User: A lysine on one helix of this YebG family protein, from the Alteromonas/Salinimonas group, meets two loops of an antibody Fv at once. What else does the antibody touch?

Target: MAITVQYVVTHKEVEKLVTTDKKAADQYDKMLDTADNLAGFMAAMGVKMEEAHMEELSIMLAKNKEKVNKLLKGTSLDSVLEDSSAEVVKLKAGNEN

Starting Fv: VH: EVKLLESGPGLVAPSESLSITCTISGFLLAYYAISWIRQPPGKGLEWLGVIGVLGLTFFNSLFKSRLSITRDNSKSQVFLEMDSLQTDDTAMYYCAKGEGLFKMDYWGQGTSVTVSS VL: EIVMTQSPKFMSTSIGDRVNITCKATQNVGLYVTWYQQKPGQSPQALIFLAKYRHTGVPARFTGSGSGTDFTLTINNVKSEDLADYFCLQTYSDEATFGSGTKLEIK

This is the structural model for those sequences.
């Protein structure tokens, strides 16, 4: 048996993902970092919200940062939601057991 | 291809526990909320609960005392457990993927559970 | 608990007709209503979210309208493949609730 490397992504010291795929771990960690920064910013600006809901809101914003950026630049809601038709993350052909 | 596949016991005796596994493929489970819904034979849809991206749960108040939802992102699996089953718990049980806690955009095919003495 | 009352329970229609299915909430749910279609022997599929936006791949003949307590799913130019049960769902509260359902049959 050779050395196996696992990447562990934690959030507030709780393990949320264990994977051997470094890119997937890095992407998830970056999304969680962005979400934490957004939650912190909203709290600093005086938003009061139950912690569970603040976390889910921050995750939603972080996951959708490109759509959020479009809205901030003045793209209409209708246009952004129309663009969401490609939201499915499809693995390459050959996604089989 | 996005797929959710429910796997459960099929037949359960009254007063026993139910355990159903939702197995995910075609997407990274860690990014999504997973809901559980059931449908008694010939009847409508009944929302059971949801587990969020960071593991927070919300439940239908009628079932809250009997339900547990947990997730294992590394195995791409979500688990529904329900205690003290009775015959009126007979239903098709579905899991569904959502962009957030209260979206159910893609559903599994469902697994049939019959509670019979 | 927010109750969603669907009407009618059952509807028989002809190809090419326009069909309206309504859903009424016991309290204001804003725009937080989703419509689902369940064809015989299949799991539900999302049609309309946030009261009026079509989900990916949903034909334009399906439209949603309403806000607050009264919501309508409209099917224009009904086709044979529209034979299904239809459900509304509110997600305003932390306890999501489905409507009782509407069975649509095609003559």
């Amino acid at each position: 048996m050779a050395i196996t490397v696992q990447y562990v992504v934690t959030h507030k010291e709780v393990e949320k993902l264990v994977t051997t795929d470094k890119k997937a771990a890095d992407q998830y960690d970056k999304m969680l970092d962005t979400a934490d920064n957004l939650a912190g910013f909203m709290a600093a600006m005086g938003v009061k919200m139950e912690e569970a809901h603040m976390e889910e809101l921050s995750i939603m914003l972080a996951k959708n940062k490109e759509k959020v950026n479009k809205l901030l630049k003045g793209t209409s809601l209708d246009s952004v939601l129309e663009d969401s038709s490609a939201e499915v993350v499809k693995l390459k052909a050959g996604n089989e057991n | 291809e996005v797929k959710l596949l429910e796997s459960g016991p099929g037949l359960v005796a009254p007063s026993e526990s139910l355990s159903i596994t939702c197995t995910i493929s075609g997407f990274l489970l860690a990014y999504y909320a997973i809901s559980w819904i059931r449908q008694p034979p010939g009847k409508g849809l009944e929302w059971l609960g949801v587990i969020g991206v960071l593991g927070l749960t919300f439940f239908n108040s009628l079932f809250k005392s009997r339900l547990s939802i947990t997730r294992d992102n590394s195995k791409s699996q979500v688990f529904l457990e329900m205690d003290s089953l009775q015959t009126d718990d007979t239903a098709m049980y579905y899991c569904a993927k959502g962009e957030g806690l209260f979206k159910m955009d893609y559903w599994g095919q469902g697994t049939s559970v019959t509670v019979s003495s | 608990e927010i109750v969603m009352t669907q009407s009618p329970k059952f509807m028989s229609t002809s190809i090419g007709d326009r069909v309206n299915i309504t859903c009424k909430a016991t309290q204001n749910v804003g725009l937080y209503v989703t419509w689902y279609q369940q064809k015989p022997g299949q799991s539900p599929q999302a049609l309309i979210f946030l009261a009026k936006y079509r989900h990916t791949g949903v034909p334009a003949r399906f439209t949603g309208s309403g806000s607050g307590t009264d919501f309508t799913l409209t099917i224009n130019n009904v086709k044979s493949e529209d034979l299904a049960d239809y459900f509304c769902l509110q997600t305003y509260s932390d306890e999501a609730t489905f409507g009782s359902g509407t069975k649509l049959e095609i003559k």

Reply: That lysine is target Lys63, met by Tyr31 and Glu99 of the heavy chain (HC). CDR-H2 lies along the target helix from Ala52 to Ile59, while the light chain (LC) reaches target His53, Asp78 and Leu81. Numbering runs sequentially along each chain. All structures and outcomes here are computed, and none has been checked by experiment.

User: What does HC Y31H, in CDR-H1, do?

Reply: Predicted binding is far weaker. Histidine still touches target Tyr28 and Lys63, but loses tyrosine's contact with Met31 and its hydrogen bond to the Tyr28 backbone. The smaller ring probably fills this spot less well.

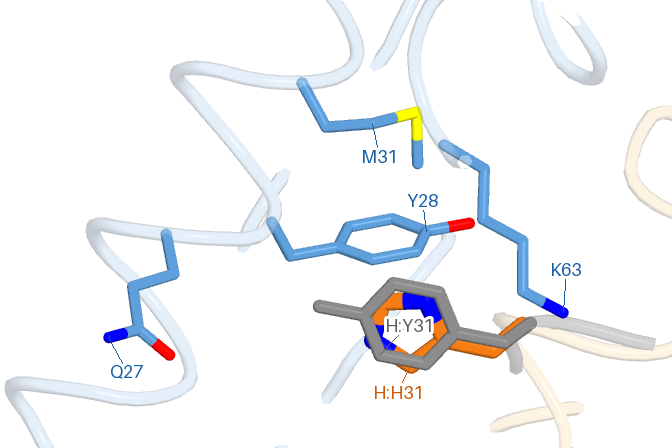
HC Y31H, with the old side chain gray, the new one orange, and target Tyr28, Met31 and Lys63 blue. Each close-up shows one of several predicted models, with close polar atoms joined by dashes; some don't hold up in repeat predictions, and the text doesn't count them.

User: And HC G26M in CDR-H1, HC V53N in CDR-H2 and LC Y53N in CDR-L2 together?

Reply: Computed binding drops sharply, and no reliable complex emerges. HC Gly26 has no stable contact, but HC Val53 rests on target Ile59 and LC Tyr53 on Asp78 and Leu81. Polar asparagines may suit that packing poorly, though no change is isolated.

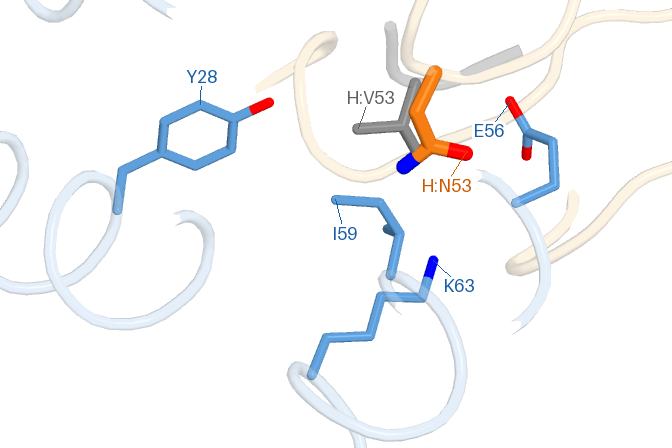
HC V53N, with target Glu56 and Ile59.

User: What about HC A30M, in CDR-H1?

Reply: Predicted binding is about the same. Methionine adds contact with target Leu17 and keeps the hydrogen bond to Tyr28, which comes from the binder's backbone. Alanine stays.

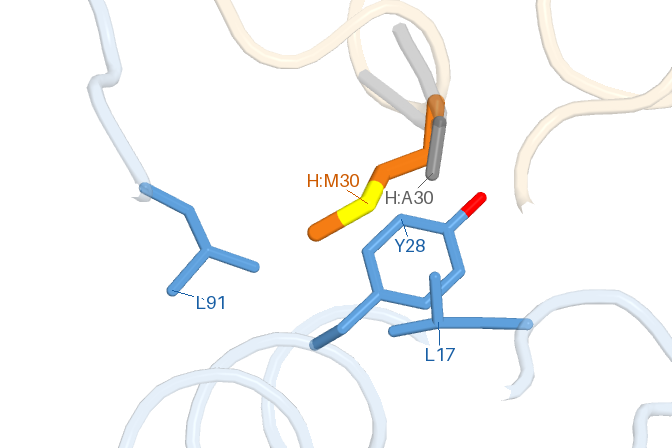
HC A30M, with target Leu17 and Tyr28.

User: How do HC G26T and Y32L in CDR-H1 fare with HC V53L?

Reply: Computed binding goes down. HC Leu53 adds target Met60, Thr26 makes no lasting contact, and Leu32 loses tyrosine's faint touch on target Lys63. The antibody shifts and HC Glu99 loses its salt bridge, but the blame cannot be divided among the changes.

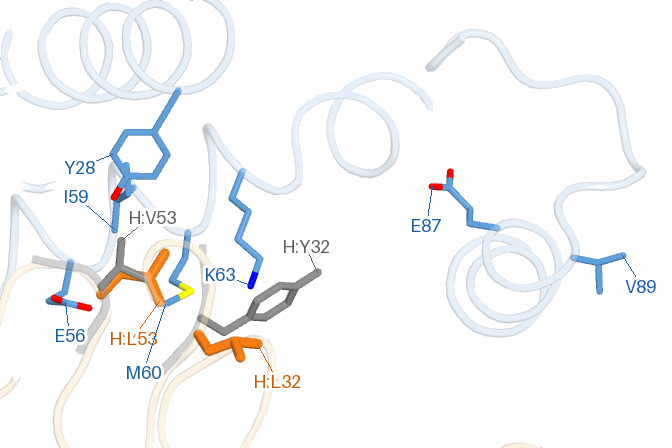
HC V53L and Y32L, with target Ile59, Met60 and Lys63.

User: What happens with HC L56T, in CDR-H2?

Reply: Predicted binding is stronger, and this candidate becomes the current lead. Threonine sits against target Ala52 as leucine does, and LC Asp94 now lies near the similarly charged target Glu50. Neither explains the gain.

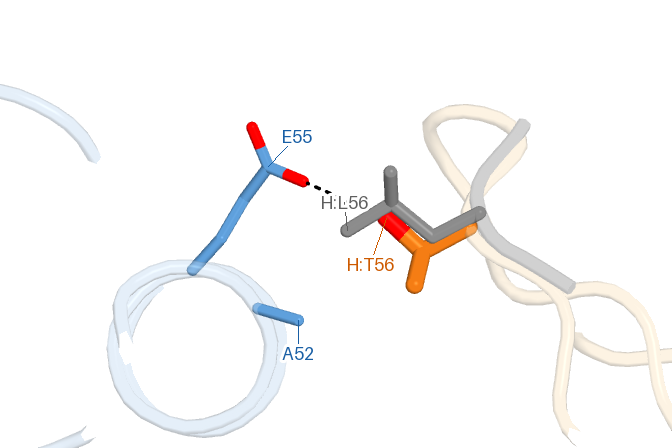
HC L56T, with target Ala52 and Glu55.

User: And HC Y106V, in CDR-H3?

Reply: Computed binding holds steady. Valine gives up the ring's contact with target Glu87, suggesting that it contributes little. The current lead keeps tyrosine.

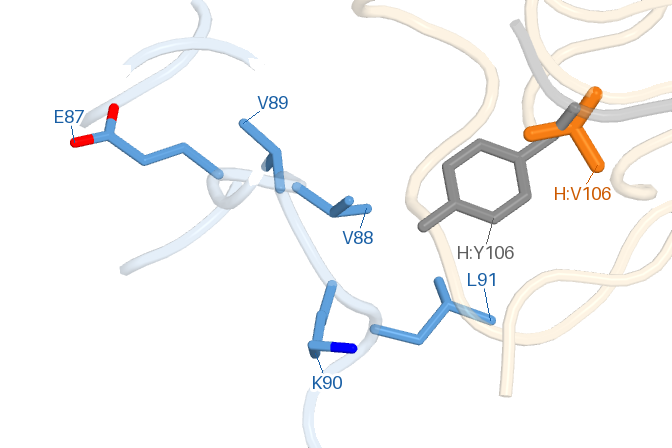
HC Y106V, with target Glu87, Val88 and Val89.

User: What does the framework change LC F49L do?

Reply: It weakens predicted binding. Phenylalanine lies against target Leu81, whereas leucine makes no stable contact, probably lacking the reach. The hydrogen bond from the HC Glu99 backbone to target Lys63 also goes.

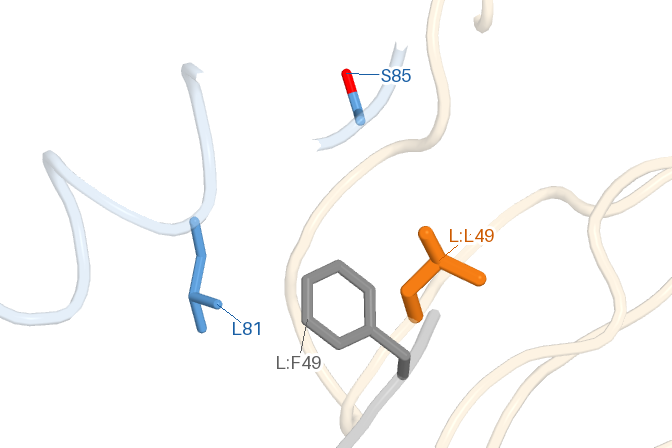
LC F49L, with target Leu81 and Ser85.

User: Suppose HC A30P and Y31R come with LC R54N, in CDR-L2?

Reply: Predicted binding is far weaker, and the antibody cannot be placed reliably. LC Arg54 has no regular contact to lose. Proline may distort CDR-H1, and arginine would bring positive charge toward target Lys63, but neither is tested alone.

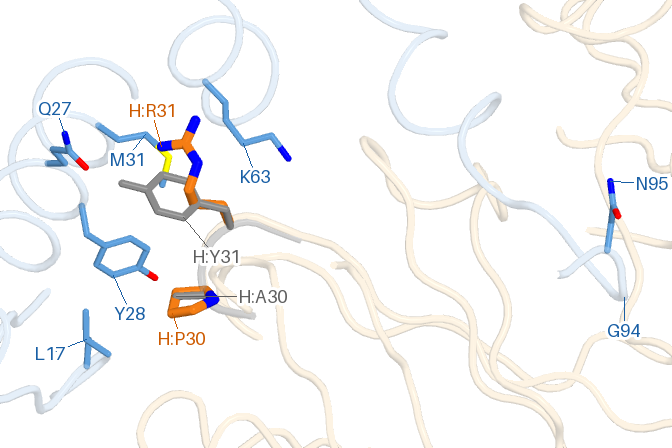
HC Y31R and A30P, with target Tyr28, Met31 and Lys63.

User: How about LC L50F, in CDR-L2?

Reply: Computed binding is essentially unchanged, so leucine stays. The antibody shifts, but neither side chain consistently engages the target.

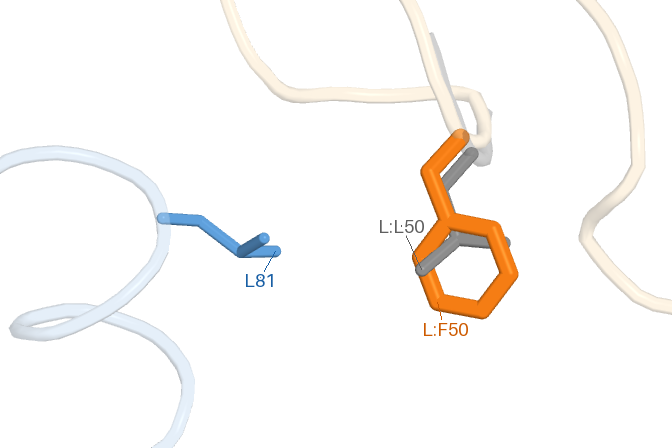
LC L50F, with target Leu81.

User: And HC E99D, in CDR-H3?

Reply: Predicted binding stays level. The shorter aspartate keeps the backbone hydrogen bond to target Lys63 but loses the salt bridge. It also escapes the nearby negative charge of target Glu87, which may compensate. Glutamate is retained.

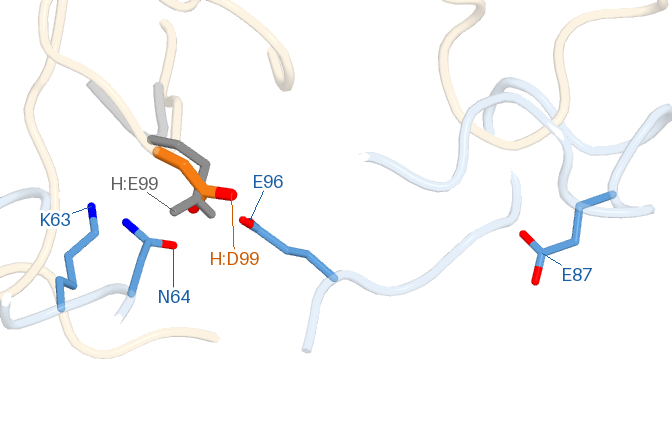
HC E99D, with target Lys63, Asn64 and Glu87.

User: What does HC G100Y do in the same loop?

Reply: Computed binding goes up. Where glycine has no stable contact, tyrosine lies against target Glu56, Leu57 and Met60, plausibly burying more of the helix. HC Glu99 gains a hydrogen bond to target Asn64, although LC Tyr53 lets go of Asp78. The change joins L56T in the current lead.

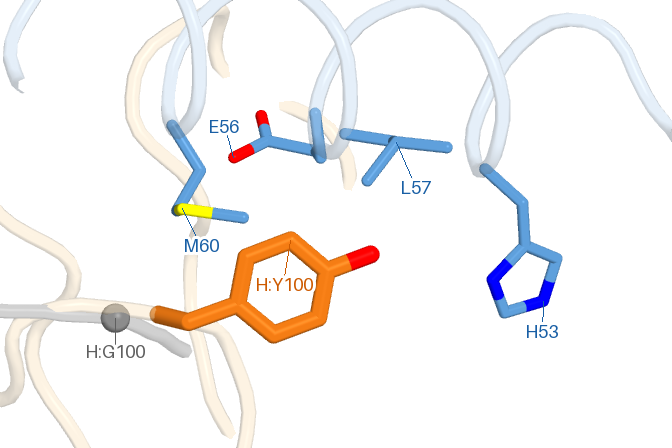
HC G100Y, with target Glu56, Leu57 and Met60.

User: What about HC F58Y, in CDR-H2?

Reply: There is little difference in predicted binding. Both rings touch target His53, and tyrosine's added hydrogen bond to it brings no evident benefit, perhaps because it replaces bonds to water. Phenylalanine stays.

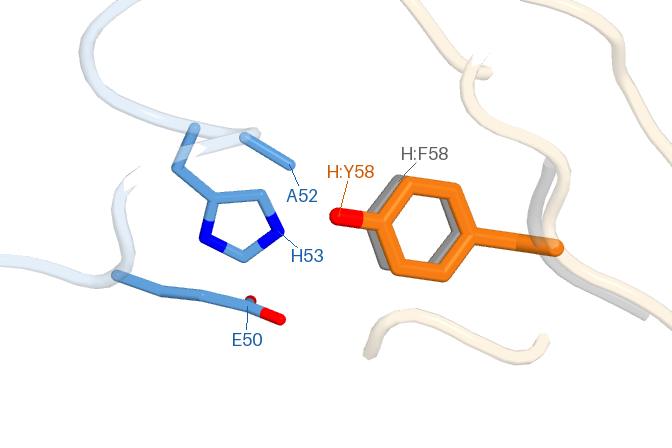
HC F58Y, with target Glu50, Ala52 and His53.

User: And LC D94Y, in CDR-L3?

Reply: Predicted binding is weaker. A hydrogen bond to target His53 gives way to ring packing, and the antibody shifts. That histidine may prefer a small polar partner here.

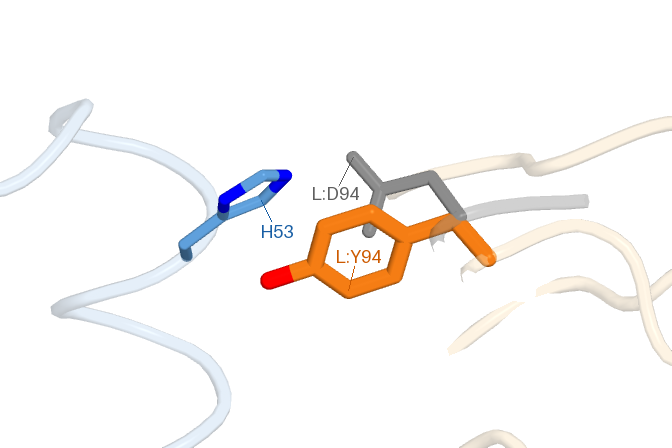
LC D94Y, with target His53.

User: How do HC L54S and T56L in CDR-H2 fare with LC A96P in CDR-L3?

Reply: Computed binding goes up, and all three enter the current lead. HC Leu54 rests on target Glu55 and Ile59; serine gives up Ile59 but adds hydrogen bonds to Glu56 and the Ala52 backbone. With the antibody repositioned, the restored HC Leu56 reaches target His53 and Glu56 as well as Ala52. LC position 96 has no lasting contact either way. A small hydroxyl plausibly suits this acidic stretch, but no single change can take the credit.

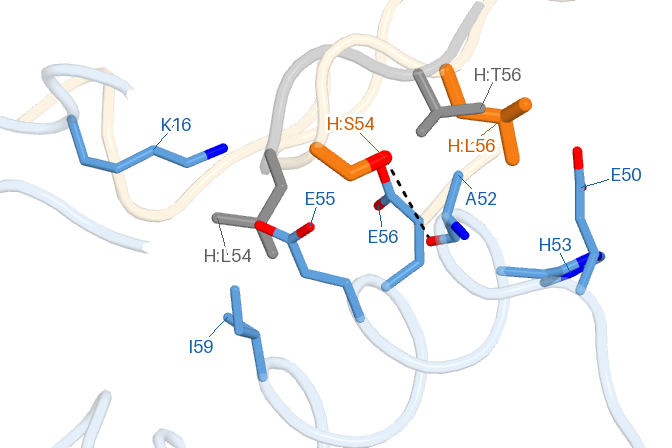
HC L54S and T56L, with target Ala52, His53, Glu55 and Glu56.

User: What happens with HC Y31F?

Reply: Computed binding goes down. Phenylalanine keeps target Tyr28 and Met31 but trades packing against Lys63 for Gln27. The antibody shifts, and HC Ala30, Val53 and Ser54 each lose a hydrogen bond, so tyrosine's hydroxyl may help seat the loops.

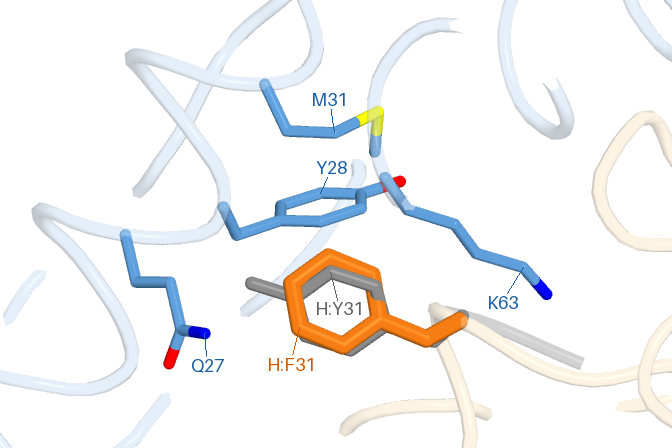
HC Y31F, with target Gln27, Tyr28, Met31 and Lys63.

User: And HC S54R?

Reply: This candidate has weaker predicted binding. Arginine forms a salt bridge with target Glu55, but sacrifices serine's side-chain hydrogen bonds and approaches the positive target Lys16. Those costs apparently outweigh the new pairing.

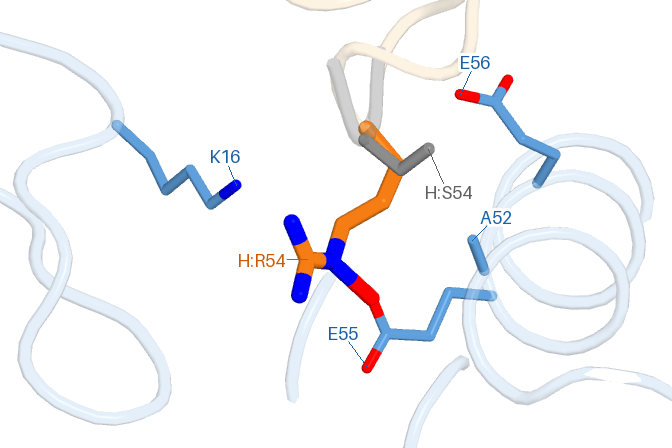
HC S54R, with target Lys16, Glu55 and Glu56.

User: What about HC Y31F, S54L and E99R together?

Reply: Computed binding falls steeply, leaving no dependable structure. Y31F is already unfavorable alone, leucine lacks serine's hydroxyl, and arginine would replace the acidic partner of target Lys63 with a like charge. Their shares are unknown.

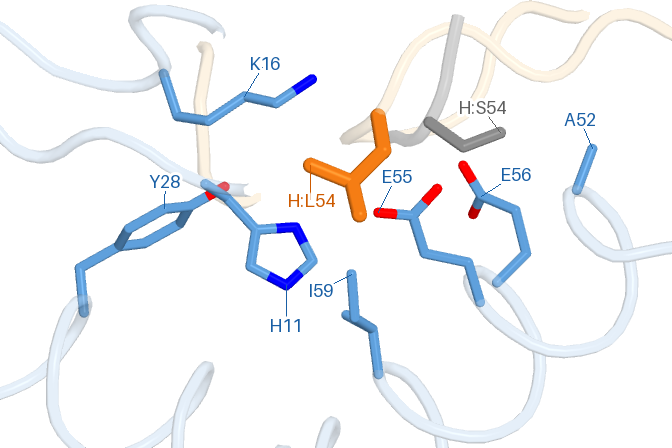
HC S54L, with target Ala52, Glu55 and Glu56.

User: Which candidate comes out best, and what does this target want?

Reply: The best carries HC L54S, HC G100Y and LC A96P, with HC position 56 back at leucine. Its predicted binding is far stronger than the start's, and its interface is modelled with confidence.

Final Fv: VH: EVKLLESGPGLVAPSESLSITCTISGFLLAYYAISWIRQPPGKGLEWLGVIGVSGLTFFNSLFKSRLSITRDNSKSQVFLEMDSLQTDDTAMYYCAKGEYLFKMDYWGQGTSVTVSS VL: EIVMTQSPKFMSTSIGDRVNITCKATQNVGLYVTWYQQKPGQSPQALIFLAKYRHTGVPARFTGSGSGTDFTLTINNVKSEDLADYFCLQTYSDEPTFGSGTKLEIK

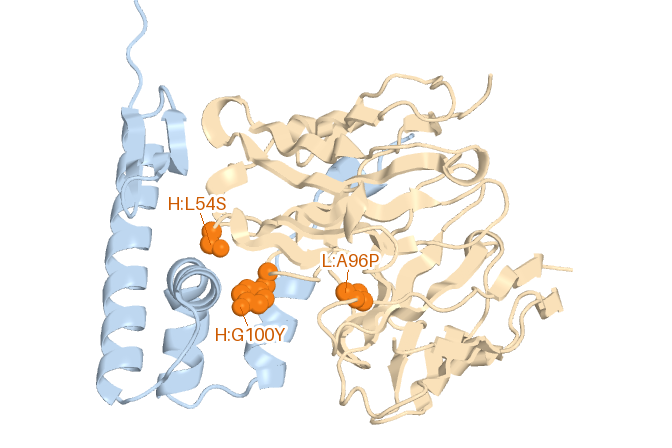
The whole final complex, with the target pale blue, the binder pale orange and side chains that differ from the start as orange spheres.

The predictions favor close coverage of the target helix from Ala52 to Asn64. That means tyrosine at HC 100 over target Glu56, Leu57 and Met60, and tyrosine at HC 31 among Tyr28, Met31 and Lys63. A small hydrogen-bonding residue appears to suit HC 54, with nonpolar neighbors at HC 53 and 56, although threonine also serves at 56. Either acidic residue fits HC 99, beside target Lys63. On the light chain, they favor phenylalanine at 49 against target Leu81, and aspartate over tyrosine at 94.

They argue against histidine or phenylalanine at HC 31, arginine at HC 54, leucine at LC 49 and, less certainly, positive charges facing target Lys63. An added contact alone, as at HC 30 or 58, need not strengthen predicted binding.